# Nanobody mutants against a DUF1320 domain-containing protein

The target was a DUF1320 domain-containing protein from Pseudomonadota.

Target sequence: MAKYCTLADCADPVVAVTNEHLEGADVYVDLALGTAGISPVDAASITLPNAILKAVAVAWAKRLAAIDGSMGDNSLMIDKANQYKTSADMLAKQLNRAALGLAEPTNGGFGSITLGRA

Starting nanobody, numbered sequentially along the chain: QVQLQESGGGLVQAGDSLRLSCAASGRTVSLLTMGWFRQAPGKEREFVAASRKGEYYADSVKGRFTISRNNAKNTVYLQMNSLKPEDTAVYYCVAGVFLLGRFVLNPDDYDYWGQGTQVTVSS

Backbone model:
């Protein structure tokens, strides 16, 4: 079952998104969260649906559908796959703790631990 | 997260064969297009082969190299026959989600890269 968006979220007159594409989008979103420095524990705490994660997942799912439709050198589908990649990548670059509604880990933690890594 | 580990490289003579293996870990391995790129010193990364719903080969290796996949072991293999000195390179296992057709050729579309394994073919 897809984590970040539904087939209904991906309705599109040109590309036909399937559940397999949604599974692929989940992989991309999980990778994007890791790249943004969001730990798996913090990622699991995000209330879903989340608007930004949904937008990323929808864009990537449509990219995967366009890739399927690009077989046989279909230039429209090739162009759509590239456009959706650009859209998903741009949205994924906006991921951070504040945008996801996560509390910032503060320097006010317990004890005298070293906060910088040396 | 998907991690890739290559094995099977080495030094061989022209005409010899080698078999490269790449084991993937991760829960969605069946969704992955897996394959191989290579990079010779002073050259750009070059597509070699990829597998998802079919097999894709660079023209320079067609008929000599065979990609195969064991989904139960999450492993992709590259059987390299009739090796030539120009096959000398670091071979990288790669993975990307749902890459098909022309999208298998672009290294920038692959999200996961192995450490690389050296293949050296002496004349």
């Amino acid at each position: 079952m897809a984590k970040y968006c539904t087939l209904a979220d991906c309705a599109d007159p040109v590309v036909a998104v399937t559940n397999e594409h949604l599974e692929g989008a989940d992989v991309y979103v999980d990778l994007a969260l890791g790249t943004a420095g969001i730990s798996p524990v913090d990622a699991a705490s995000i209330t879903l649906p989340n608007a930004i994660l949904k937008a990323v997942a929808v864009a990537w799912a449509k990219r995967l559908a366009a890739i399927d439709g690009s077989m046989g050198d279909n230039s429209l589908m090739i162009d759509k796959a590239n456009q959706y990649k650009t859209s998903a990548d741009m949205l994924a670059k906006q991921l951070n703790r504040a945008a996801l509604g996560l509390a910032e880990p503060t320097n006010g933690g317990f004890g005298s631990i070293t906060l910088g890594r040396a | 997260q998907v991690q890739l580990q290559e094995s099977g490289g080495g030094l061989v003579q022209a005409g010899d064969s080698l078999r490269l293996s790449c084991a993937a870990s991760g829960r969605t391995v069946s969704l992955l297009t897996m394959g191989w790129f290579r990079q010779a010193p002073g050259k750009e990364r070059e597509f070699v082969a990829a597998s998802r719903k079919g097999e894709y080969y660079a023209d320079s290796v067609k008929g000599r190299f065979t990609i195969s996949r064991n989904n139960a072991k999450n492993t992709v293999y590259l059987q390299m026959n009739s090796l030539k000195p120009e096959d000398t390179a670091v071979y990288y296992c790669v993975a990307g989600v749902f890459l098909l057709g022309r999208f298998v050729l672009n290294p920038d579309d692959y999200d996961y890269w192995g450490q690389g394994t050296q293949v050296t073919v002496s004349s």

All structures and binding outcomes were computed, and none was measured experimentally.

## 1. Y56F, L99I, F103V and Y112R

In the starting design, the first baseline, binder F103 in CDR3 packed against target I67, I78 and A81. The other mutated residues made only glancing contacts: Y56 with target M71, L99 with target R63 and I67, and Y112 with target V27 and L31.

Predicted binding was reduced, and the mutant had no reliable pose. Valine may have covered the hydrophobic patch less well than phenylalanine, although any of the mutations could have contributed.

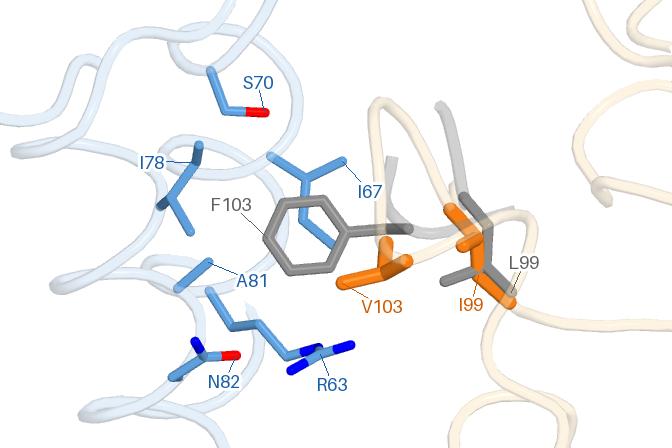
F103V and L99I near target R63, I67, I78 and A81, with old side chains in gray, new ones in orange and target residues in blue. These views use one predicted model apiece and draw its polar contacts as dashes; the description keeps to bonds found in a majority of the models.

## 2. F98Y, G101N and R102Y

These mutations all lay in CDR3, where F98 rested on target E20, H21 and L64, G101 grazed target M71, and R102 lay against target I78.

Predicted affinity decreased. The complex was too uncertain to assign new contacts, but an added hydroxyl at 98 or a side chain at 101 might have crowded the loop.

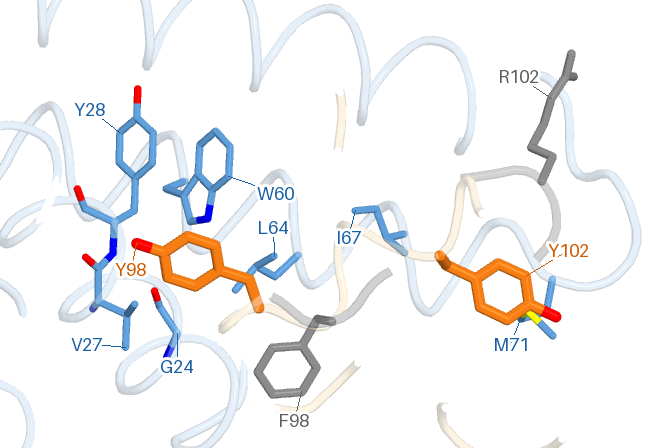
F98Y and R102Y with target W60, L64, I67 and M71.

## 3. L31H, Y56I, V97H and R102K

Binder L31 in CDR1 packed against target E20 and E23, V97 against target L64, and R102 against target I78. Y56 only brushed target M71.

The mutant showed reduced predicted binding and no dependable placement. Histidine is larger and more polar than valine, so it may have been a poor partner for target L64.

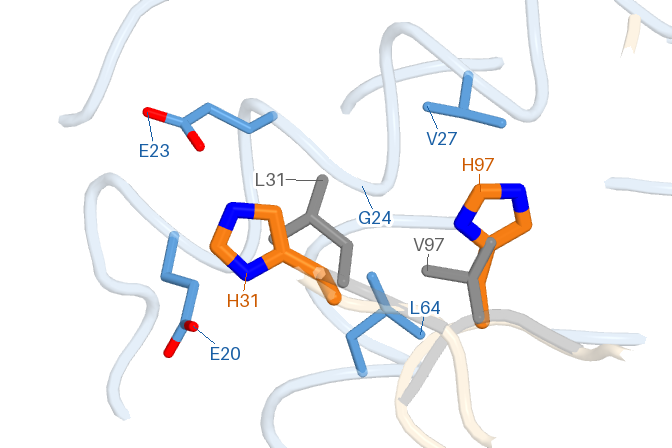
L31H and V97H beside target E20, E23 and L64.

## 4. V29A, L31R, R102L and D111A

Binder L31 and R102 again gave up side chains that met target E20 and E23, and target I78, respectively. V29 had no stable contact, and D111 lightly touched target L31.

Predicted affinity decreased. Arginine near two glutamates and leucine near an isoleucine were both chemically plausible, and with no trustworthy pose, the contacts did not explain the loss.

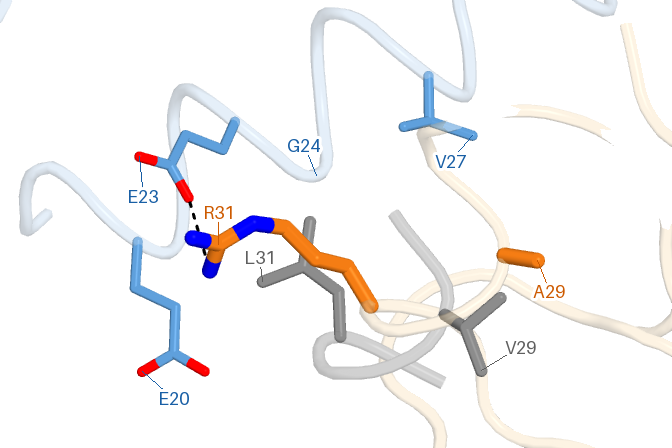
L31R and V29A near target E20, E23 and V27.

## 5. T28Y, R52G, L100N and Y110W

Binder T28 in CDR1 sat against target V27, R52 in CDR2 formed a salt bridge with target E20, and L100 packed on target M71. Y110 had no lasting contact.

Predicted binding was improved, and this mutant became the baseline. Binder Y28 covered target V27, D30 and L31 and hydrogen-bonded to D30. N100 still met target M71 and added a hydrogen bond to target D68, while G52 and W110 made no steady contact. Binder R27 gained a salt bridge with target D30, though close to the like-charged target K3, and binder L31 lost its packing on target E20 and E23.

The broader CDR1 contact and new polar bonds probably outweighed the lost salt bridge, but no single mutation could be credited.

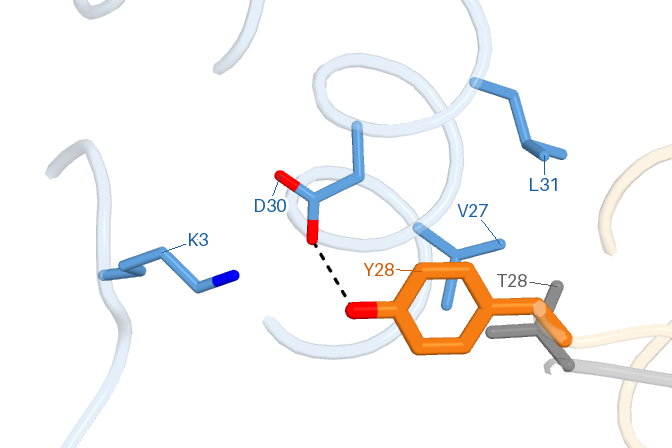
T28Y with target V27, D30 and L31.

## 6. R27F, V97Q, F98E and D109Y

In the new baseline, binder R27 met target D30 and P40, V97 nestled against target G24, V27, Y28 and W60, and F98 lay on target E23, G24 and L64. D109 formed a salt bridge with target R63 and touched target K85.

Predicted affinity decreased sharply, leaving no credible pose. Likely costs were the loss of both salt bridges, a polar amide at the hydrophobic 97 site, and a negative charge near target E23.

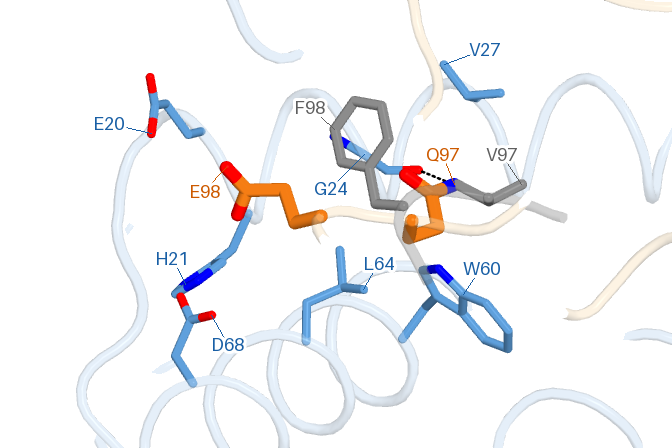
V97Q and F98E among target E20, G24, V27, W60 and L64.

## 7. R27N, F98W, F103V and D108G

Binder R27 supplied the salt bridge to target D30, F98 contacted target E23, G24 and L64, and F103 covered target I67, I78 and A81. D108 just reached target K85.

A large reduction in predicted binding followed, and the binder could not be placed with confidence. Asparagine could not retain the charge pair, and tryptophan may have been too bulky beside target G24.

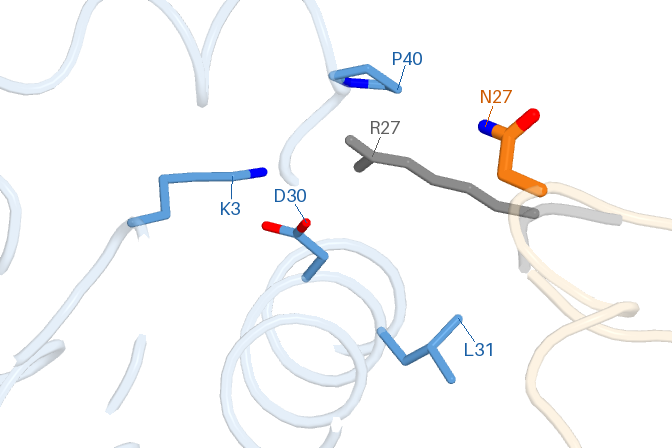
R27N near target K3, D30 and P40.

## 8. R27Q, L31D, N100Q and F103I

Besides binder R27, paired with target D30, and F103, on the target I67 patch, this mutant altered N100, which hydrogen-bonded to target D68. Binder L31 by now only skimmed target E23 and V27.

Predicted affinity decreased, and the pose was unresolved. Aspartate at 31 may have repelled target E23, while the longer glutamine at 100 may have misplaced the hydrogen-bonding amide.

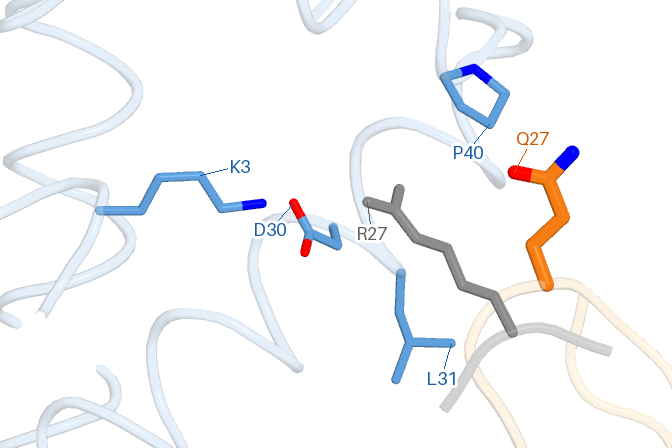
R27Q beside target K3, D30 and P40.

## 9. L32V, F98Y and Y112S

Binder L32 made marginal contact with target V27 and L31. F98 packed against target E23, G24 and L64, and Y112 against target L31.

Predicted binding was greatly reduced, with no reliable complex to inspect. Serine presumably left target L31 less covered, and tyrosine again enlarged position 98.

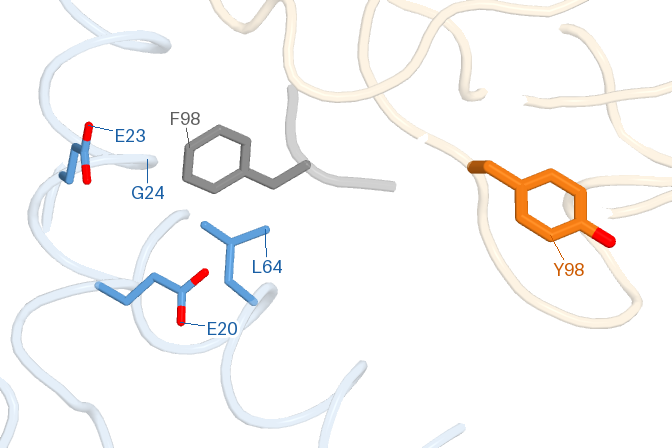
F98Y with target E23, G24 and L64.

## 10. L32F, L99R, F103L and Y112S

Binder F103 rested on target I67, I78 and A81, and Y112 on target L31. L32 grazed target V27 and L31, and L99 grazed target R63.

Here predicted affinity decreased steeply, and the placement was uncertain. Arginine at 99 might have been repelled by target R63. Y112S had also appeared in the previous mutant, which made it a suspect without isolating its effect.

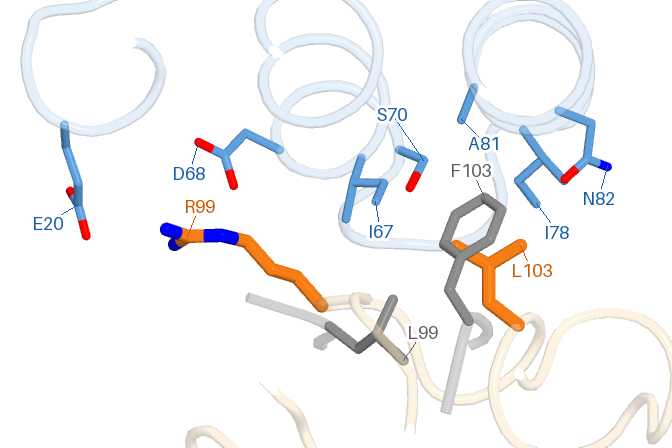
F103L and L99R near target I67, D68, I78 and A81.

## 11. L99P, N100S, G101R and D109G

Binder N100 bonded to target D68 and touched target M71, while D109 paired with target R63 and lay against target K85. L99 and G101 brushed target R63 and M71, respectively.

The result was reduced predicted binding, without a convincing pose. Glycine at 109 could not form the salt bridge, and introducing proline while removing G101 may have reshaped CDR3.

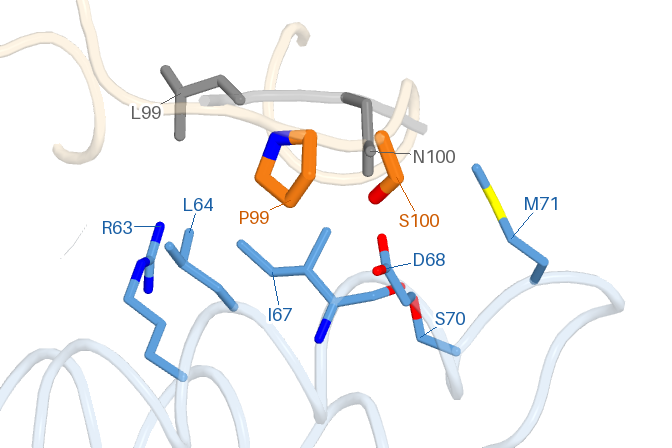
N100S and L99P beside target R63, D68 and M71.

## 12. R27P, F98W, G101S and F103Y

Binder R27 was paired with target D30, and G101 lightly touched target M71. The phenylalanines lay on separate target patches, F98 at E23, G24 and L64, and F103 at I67, I78 and A81.

Predicted affinity decreased markedly. No pose was dependable, but the larger aromatic side chains may have fitted poorly, and proline removed the salt bridge while constraining CDR1.

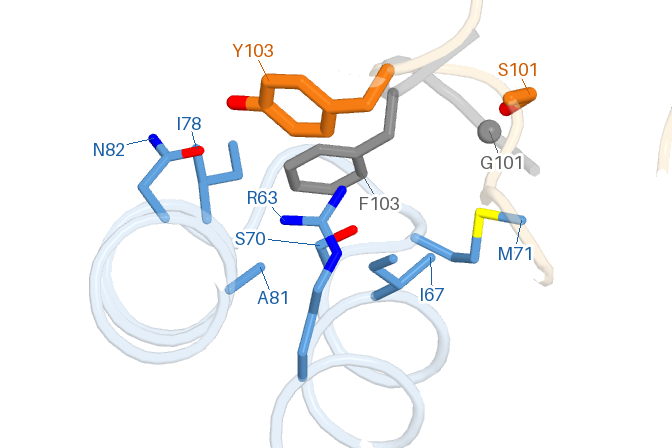
F103Y and G101S with target I67, M71, I78 and A81.

## 13. F98Y, W110Y and D111S

Binder F98 contacted target E23, G24 and L64, W110 had no steady partner, and D111 lay near the like-charged target D89.

Predicted binding was strongly reduced, and no firm pose emerged, even though serine removed a possible repulsion. Every mutant with a larger residue at 98 had now lost ground, suggesting limited room there, although other mutations were always present.

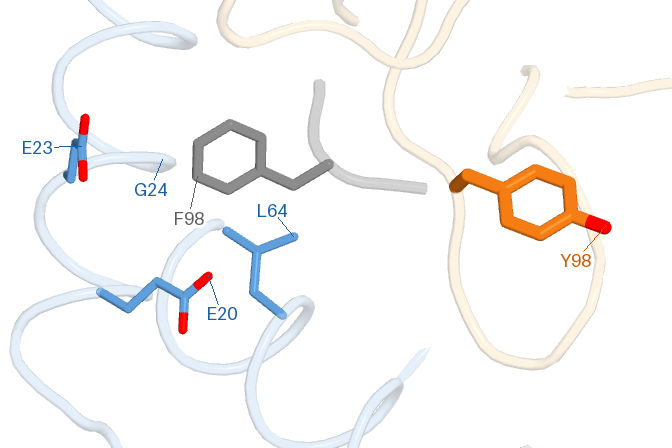
F98Y near target E20, E23, G24 and L64.

## 14. R27H, V97N, F103M and D111E

Binder V97 sat against target G24, V27, Y28 and W60, and F103 against target I67, I78 and A81. R27 paired with target D30, and D111 was close to target D89.

A large decrease in predicted affinity resulted, with the binder's position undetermined. Like histidine and glutamine before it, asparagine at 97 probably suited the hydrophobic site poorly. Glutamate at 111 also retained the negative charge near target D89.

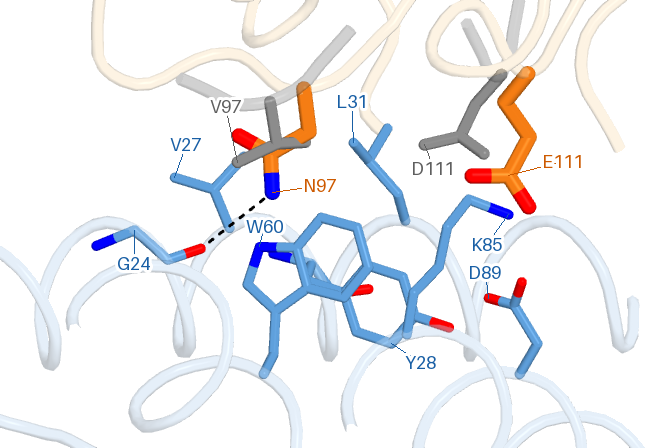
V97N and D111E with target V27, Y28, W60 and D89.

## 15. R27Y, F98G and F103T

Binder R27 contacted target D30 and P40, with its positive charge near target K3. F98 packed on target E23, G24 and L64, and F103 on target I67, I78 and A81.

Predicted affinity increased greatly, and this mutant became the baseline. The pose shifted. Binder Y27 packed against target V27, D30 and L31, while binder Y28 lost its contacts with V27 and D30. G98 only grazed target G24 and L64, and T103 met target I67 and D68. Elsewhere, binder K53 gained a salt bridge with target E23, the V97 backbone hydrogen-bonded to target W60, and R102 packed on target M71.

Removing bulk from CDR3 may have let the loop settle against the target helices, while tyrosine at 27 avoided repulsion from target K3. The effects could not be separated: R27F and the similarly small F103V had both appeared in mutants with reduced predicted binding, so the combination may have mattered.

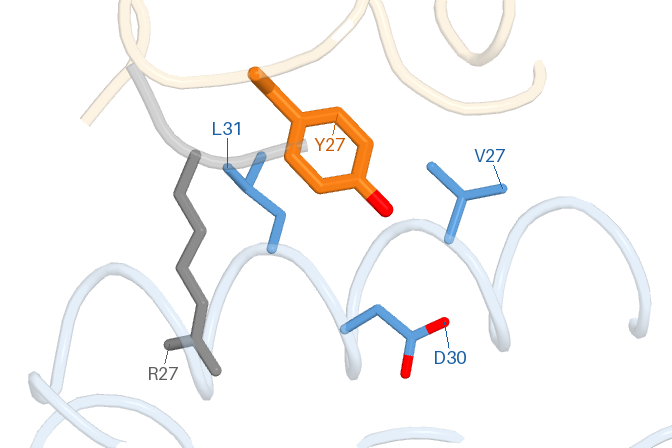
R27Y with target V27, D30 and L31.

## 16. G26A, V97I, D108G and D111S

In the shifted pose, binder V97 packed against target V27, Y28 and W60, and its backbone bonded to W60. D111 now formed salt bridges with target R63 and K85. G26 and D108 barely reached target L31 and R63, respectively.

Predicted binding was reduced substantially, no reliable pose remained, and the baseline was kept. Serine could not sustain the salt bridges, and even isoleucine may have been too large at 97.

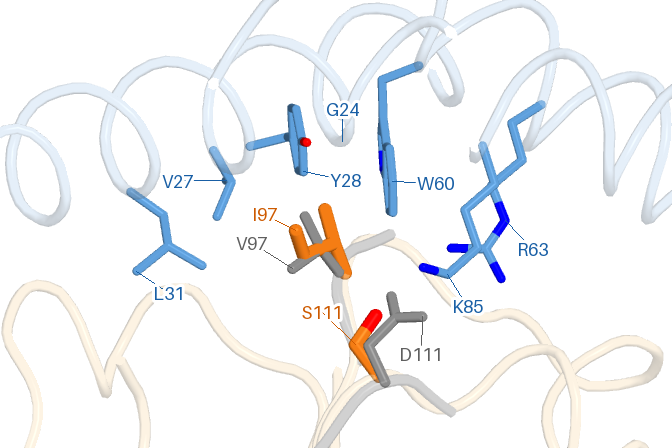
V97I and D111S among target V27, Y28, W60, R63 and K85.

## The final design and what the predictions favored

Mutant 15 was the best design, carrying R27Y, T28Y, R52G, F98G, L100N, F103T and Y110W. Its predicted affinity was far above that of the start, and its modelled interface was moderately confident.

Final sequence: QVQLQESGGGLVQAGDSLRLSCAASGYYVSLLTMGWFRQAPGKEREFVAASGKGEYYADSVKGRFTISRNNAKNTVYLQMNSLKPEDTAVYYCVAGVGLNGRTVLNPDDWDYWGQGTQVTVSS

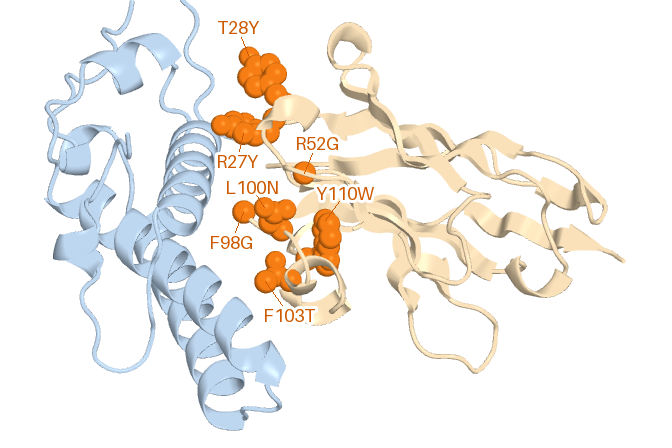
The final complex, with the target in pale blue, the binder in pale orange and side chains that differ from the start as orange spheres.

The predictions favored hydrophobic cover for the target's helical face, supported by complementary charges. Binder Y27, Y112 and framework V2 covered target L31, while the Q1 backbone hydrogen-bonded to target T35. A compact valine at binder 97 suited target V27, Y28 and W60. Binder K53 supplied a positive charge for target E23, and D111 a negative one for target R63 and K85. Glycine at 98 and threonine at 103 accompanied the best pose, in which binder T103 and D109 met target I67, the D109 backbone bonded to target R63, and R102 lay on target M71.

The predictions disfavored mutants with polar or larger residues at binder 97, added bulk at 98, or replacements for D109, D111 or Y112. Because mutations always came in groups, these preferences remained inferences about combinations.